# A minibinder for a DUF2442 domain-containing protein

Our target was a DUF2442 domain-containing protein from Cytophagales: MAEIENFEVLENYYIRFRFTDGLEKLIDFKPYIKDNPITKPLADFDYFKQVHLYERGSGIYWPNGYDFDPTYLRDYVEGEILAKA

The starting design was a 93-residue minibinder: MKLKEISEKEFKKLLKKIKKVLKNEDPEEVMIELVKLIRELKKYKGKYEKKMDKLIKLMRDVRDALFFGDEEAYKKAKKKLKKYVKEVEKELQ

Backbone model:
Amino acid sequence: MAEIENFEVLENYYIRFRFTDGLEKLIDFKPYIKDNPITKPLADFDYFKQVHLYERGSGIYWPNGYDFDPTYLRDYVEGEILAKA
Amino acid sequence: MKLKEISEKEFKKLLKKIKKVLKNEDPEEVMIELVKLIRELKKYKGKYEKKMDKLIKLMRDVRDALFFGDEEAYKKAKKKLKKYVKEVEKELQ
């Protein structure tokens, strides 16, 4: 089971993740910012930086509840999210 | 972060809320309500954790299909979530 050890918010809406098995992923979050009331706030970078880690590294979430499961993040492949949405 | 135990009565109420959200025909309202329900389920641990994890995964699938405007993914994800809710309700009888 994938668990997030830590993450770092970087410029241009990237987040770097380290998983407990030592894997690191660098993920571009711009594709997830859509014109809807849940994801649109992410376009405000001060809001984007307010991302938090669930207990036991079981995902990340923003203040409005938008979240990502850790297996999804660990399995992330560049461009894949656009093909599978 | 401090997680809570959920009673069977409270869990049945959450299942009813999920079913009600899935009857809503306004996709933005469904998005918003699913985000709220996922957040609520993430507060709990214990007896129903495995069932809750699967409900959360299935709700995220519906939510994401709506974010991306994928009508076929939405119909498939909704069907899977409805089916699993019925299975959980049956197991609680």

The site combined a target segment running from Lys34 to Thr39 with strands and loops between Tyr54 and Asp69. The binder faced it with its second and third helices and its N-terminal loop. All structures and binding outcomes here were computed, and none was measured. Each mutant was compared with the parent sequence, meaning the best design up to that point.

## The second and third helices

Ile32→Thr, in the binder's second helix, was predicted to impair binding. Isoleucine had rested against the target's Pro37 and Ile38, whereas the smaller, more polar threonine kept only Ile38. Contacts also shifted at binder Met31 and Phe67, suggesting a disturbance across this largely nonpolar patch.

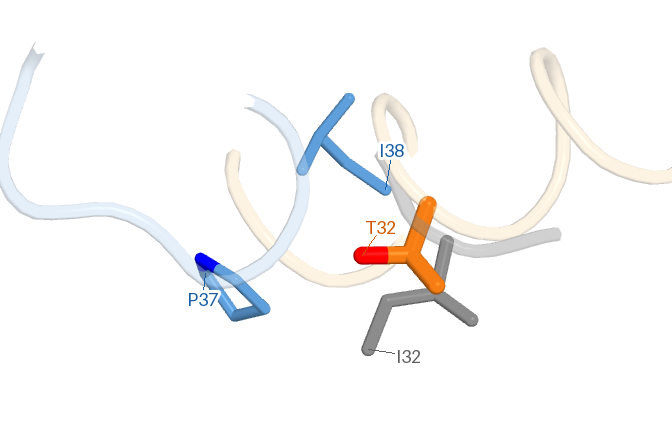
Ile32→Thr beside target Pro37 and Ile38, with the old side chain gray, the new one orange and target residues blue. Only one of the repeated predictions is pictured each time, with dashes for its possible hydrogen bonds; the text follows the consensus of the predictions, so the two can differ.

Further along that helix, Lys42→Glu was predicted to be very damaging. Lysine had lain against target Tyr54 and hydrogen-bonded to Ser58. The mutant could not be placed reliably, so repulsion from the target's nearby acidic residues remained only a possible explanation.

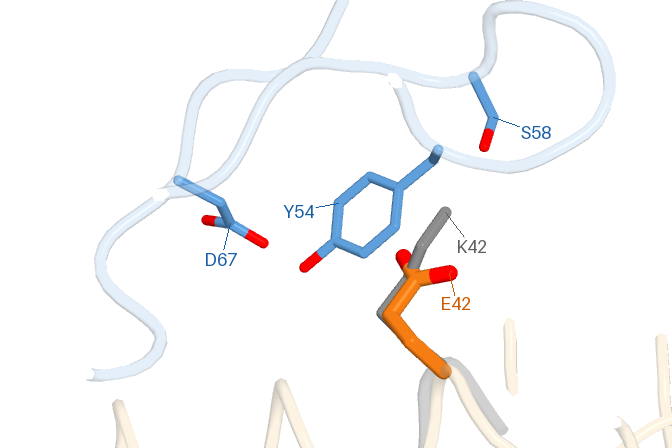
Lys42→Glu with target Tyr54, Ser58 and Asp67.

A charge reversal in the third helix, Arg63→Glu, was predicted to impair binding severely. Arginine had touched target Tyr66 and held Asp67 through both a salt bridge and a hydrogen bond to its backbone. Glutamate paired with target Lys84 instead, apparently a poor exchange.

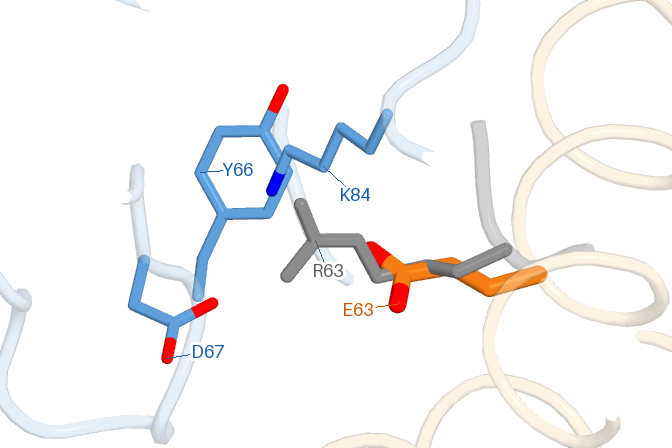
Arg63→Glu with target Tyr66, Asp67 and Lys84.

For Ile38→Phe, in the binder's second helix, the prediction was a large loss of binding. Isoleucine had only grazed target Asp67. An aromatic ring may have been too bulky there, but no dependable bound structure emerged to confirm that.

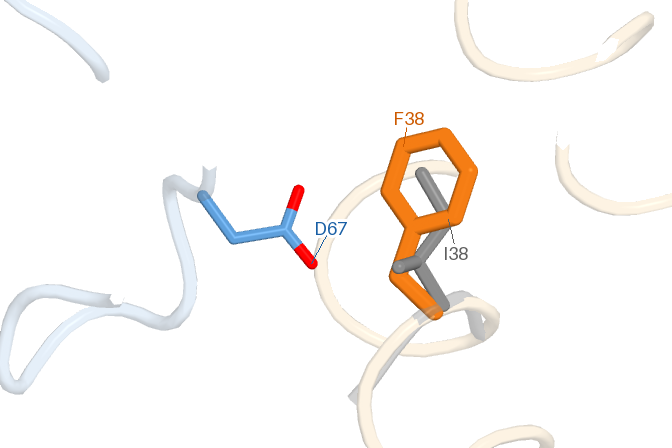
Binder Ile38→Phe near target Asp67.

Glu28→Lys + Ile38→Leu, both in the second helix, was predicted to be highly damaging. Glu28 had leaned on target Pro37, and neither new residue made a lasting contact. Binder Ile32 also lost target Ile38, and binder Lys42 lost its hydrogen bond to Ser58. Either mutation could have been responsible.

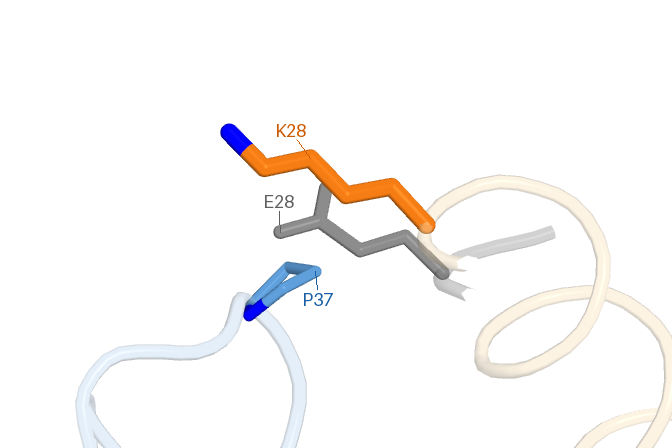
Glu28→Lys beside target Pro37.

Arg63→Lys was predicted to weaken binding greatly, and it left the binder without a reliable placement. Positive charge alone thus seemed insufficient. Arginine's broad guanidinium group can donate hydrogen bonds in several directions, which probably let it engage the side chain and backbone of target Asp67 together.

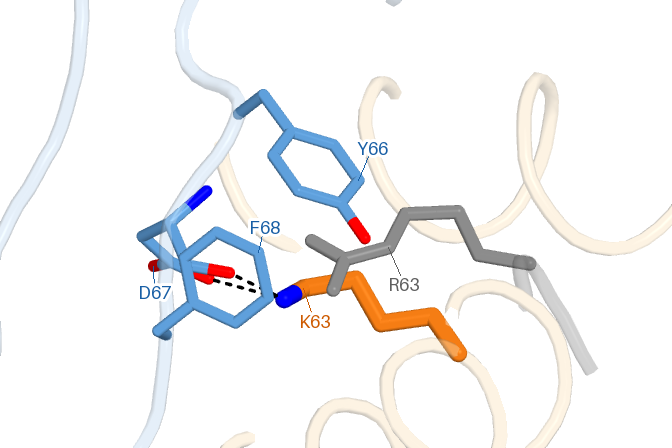
Arg63→Lys with target Tyr66, Asp67 and Phe68.

## The N-terminal loop

Leu3→Glu was predicted to be tolerated, with no gain, so the parent sequence stayed. Leucine had rested on target Glu55. Glutamate formed a salt bridge with target Arg56 but also sat near the negative charge of Glu55, and the effects may have cancelled.

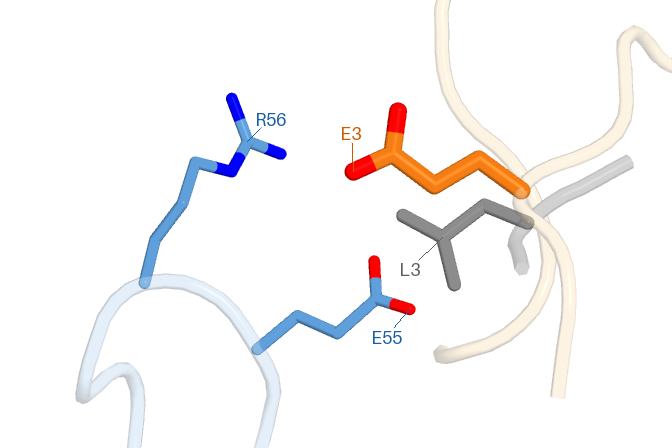
Leu3→Glu with target Glu55 and Arg56.

Met1→Leu left predicted binding about the same and was not kept. Methionine had lain against target Tyr61, which leucine only brushed, so that contact seemed to contribute little.

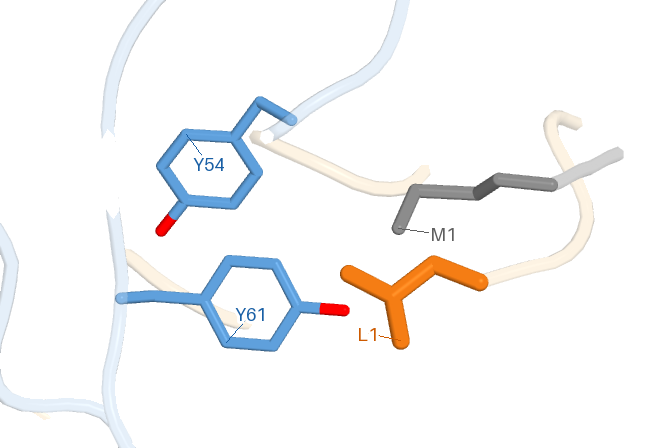
Met1→Leu near target Tyr54 and Tyr61, with the old binder laid onto the new pose.

## The second helix and the neighboring loop

Lys42→Tyr was predicted to impair binding sharply. No trustworthy placement showed what became of lysine's contacts with target Tyr54 and Ser58. Plausibly, a rigid, neutral ring could not stand in for a flexible chain with a charged tip.

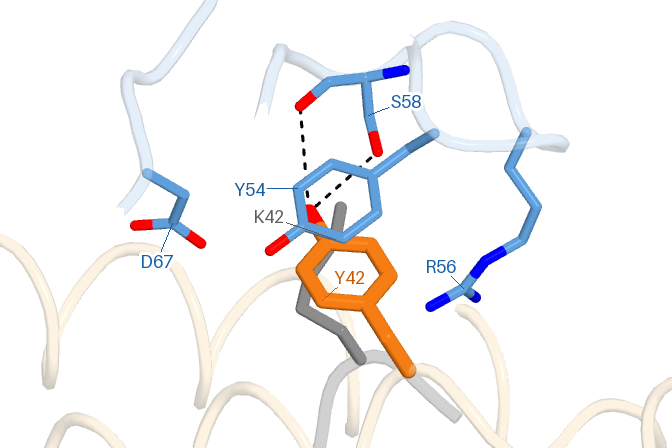
Lys42→Tyr with target Tyr54, Arg56, Ser58 and Asp67.

Val35→Ala, in the second helix, was predicted to improve binding and entered the parent sequence. Valine had touched target Ile38 and Gly65, while alanine kept only Gly65. Target Ile38 now met binder Met31 and Arg63 in place of Ile32 and Phe67. Binder Phe67 also left Asn36, and binder Arg39 reached Tyr61. The smaller side chain may have let the helices settle more comfortably against the target.

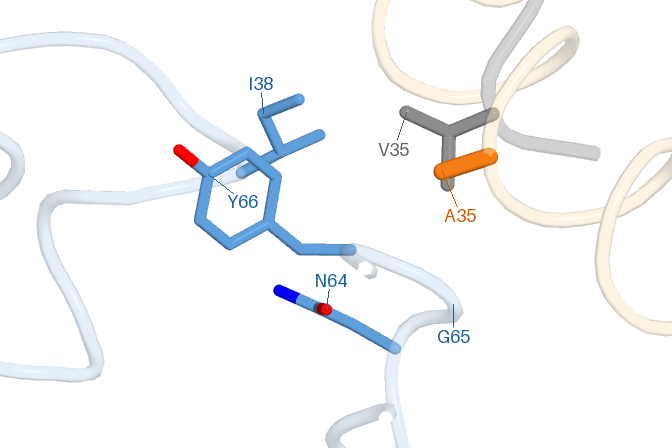
Val35→Ala with target Ile38, Asn64, Gly65 and Tyr66.

On this new parent sequence, the loop mutation Leu3→Val was predicted to be damaging. Valine lost leucine's contact with target Glu55 and found no other. Since glutamate had been tolerated earlier, reach may have mattered more here than hydrophobicity.

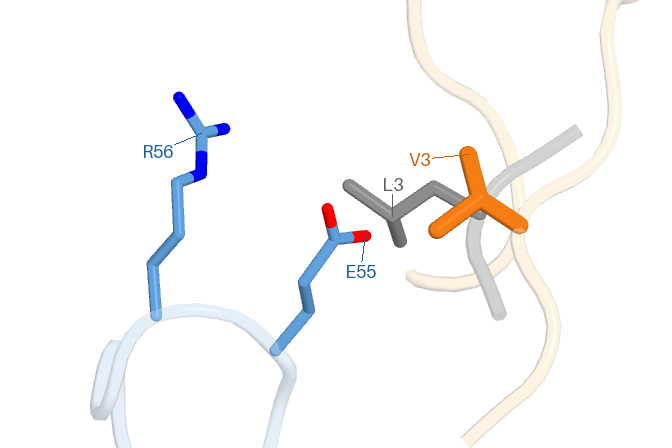
Leu3→Val with target Glu55 and Arg56.

Ile32→Thr, now alongside Ala35, was predicted to be tolerated, though it was not carried forward. Isoleucine by now rested only on target Pro37, and threonine skimmed Pro37 and Ile38. The mutation probably cost less than before because isoleucine had less to lose.

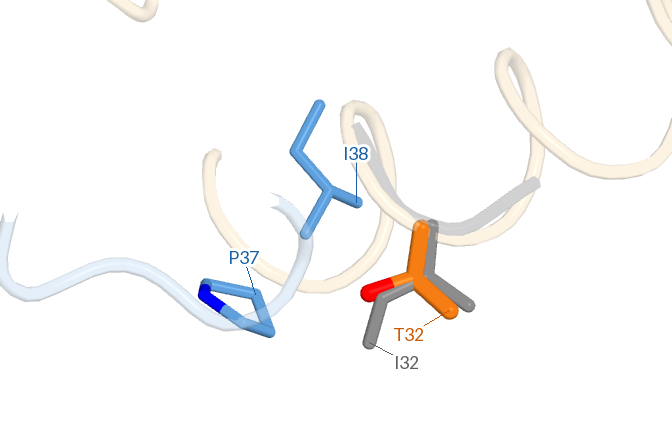
Ile32→Thr with target Pro37 and Ile38.

## The third helix and its surroundings

Arg60→Gly + Phe68→Leu, both in the third helix, was predicted to be severely damaging, and no reliable complex emerged. In the parent sequence, Arg60 had formed salt bridges with target Asp67 and Asp69, while Phe68 had touched target Leu82 and Ala83. Glycine cannot form those bridges and tends to destabilize helices, a plausible cause, although neither mutation was tested alone.

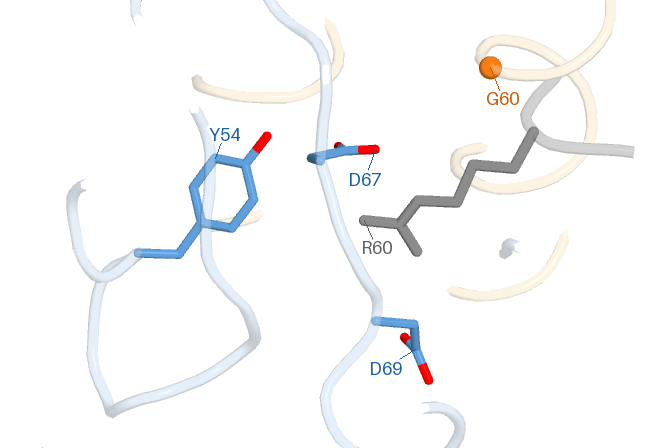
Arg60→Gly with target Tyr54, Asp67 and Asp69.

With Lys42→Met + Glu49→Asn, binding was predicted to suffer greatly. Methionine still lay against target Tyr54 but lacked the hydrogen bond to Ser58. In the third helix, asparagine gave up Glu49's salt bridge to target Arg56, and Arg60 lost its bridge to target Asp69. These polar losses probably mattered, but their shares could not be separated.

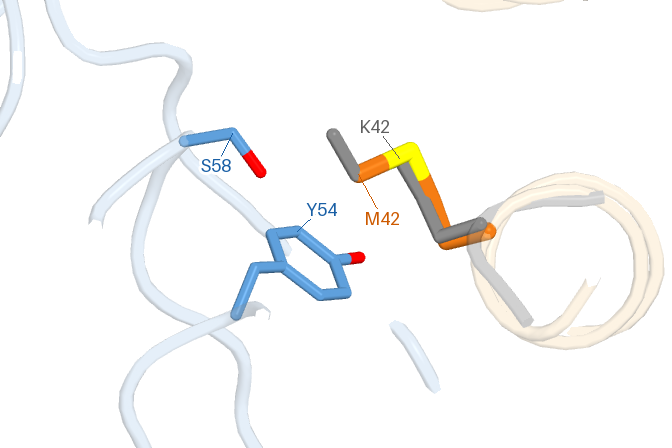
Lys42→Met with target Tyr54 and Ser58.

Asp61→Asn + Phe68→Ala, in the third helix, was predicted to be advantageous, and both mutations joined the parent sequence. Position 61 had no lasting target contact before or after, and alanine gave up the ring's contacts with target Leu82 and Ala83. Elsewhere, binder Lys42 gained a hydrogen bond to the backbone of Ser58, Met31 moved from target Ile38 to Pro37, and Phe67 traded target Tyr32 for Asn36. The benefit may therefore have been indirect, and neither mutation could claim it alone.

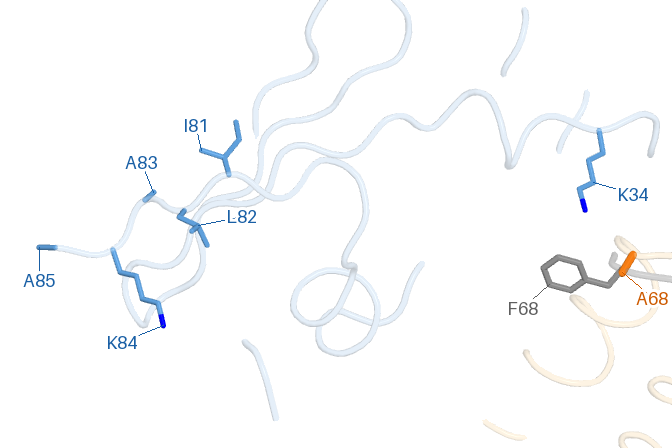
Phe68→Ala with target Lys34 and Ile81 through Ala85.

Glu28→Asp + Ala68→Phe was predicted to impair binding heavily. Aspartate still touched target Pro37, and the restored ring met target Ile81 and Ala83. The recent shifts at binder Met31, Lys42 and Phe67 were reversed, hinting that bulk at position 68 influenced how the binder sat. The shorter side chain at position 28 could also have contributed.

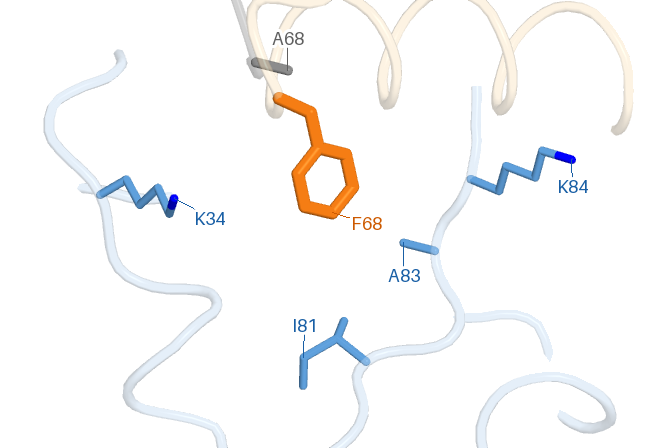
Ala68→Phe with target Lys34, Ile81, Ala83 and Lys84.

## The whole interface

The best design carried Val35→Ala + Asp61→Asn + Phe68→Ala and was predicted to bind far better than the start: MKLKEISEKEFKKLLKKIKKVLKNEDPEEVMIELAKLIRELKKYKGKYEKKMDKLIKLMRNVRDALFAGDEEAYKKAKKKLKKYVKEVEKELQ

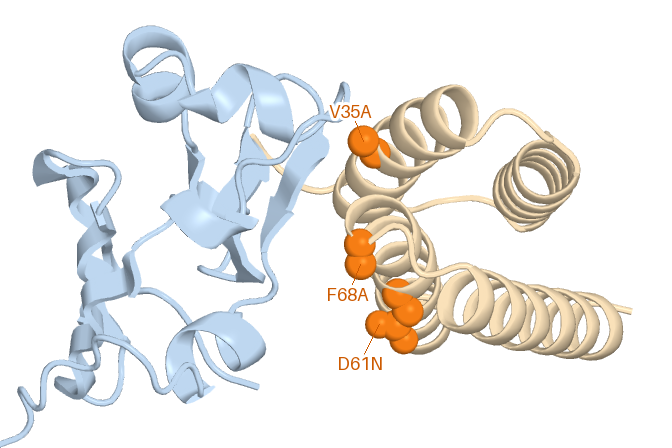
The final complex, with the target pale blue, the binder pale orange and side chains that differ from the start as orange spheres.

So what did this target want? The predictions favored a specific polar arrangement: arginine at binder position 63 against target Tyr66 and Asp67, and lysine at 42 against Tyr54 and Ser58. They also appeared to favor binder Arg60 facing Asp67 and Asp69, and Glu49 facing Arg56, though that evidence came from paired mutations.

Around these, the favored design covered the target's Asn36 to Thr39 segment with Glu28, Met31, Ile32 and Phe67, of which Met31 and Phe67 were never varied. The predictions preferred a small alanine at binder position 35 over target Gly65, a side chain long enough at 3 to reach Glu55 or Arg56, and alanine at 68 together with asparagine at 61. They disfavored charge reversal at binder positions 42 and 63, lysine at 63, and the aromatic replacements tried at 38 and 42.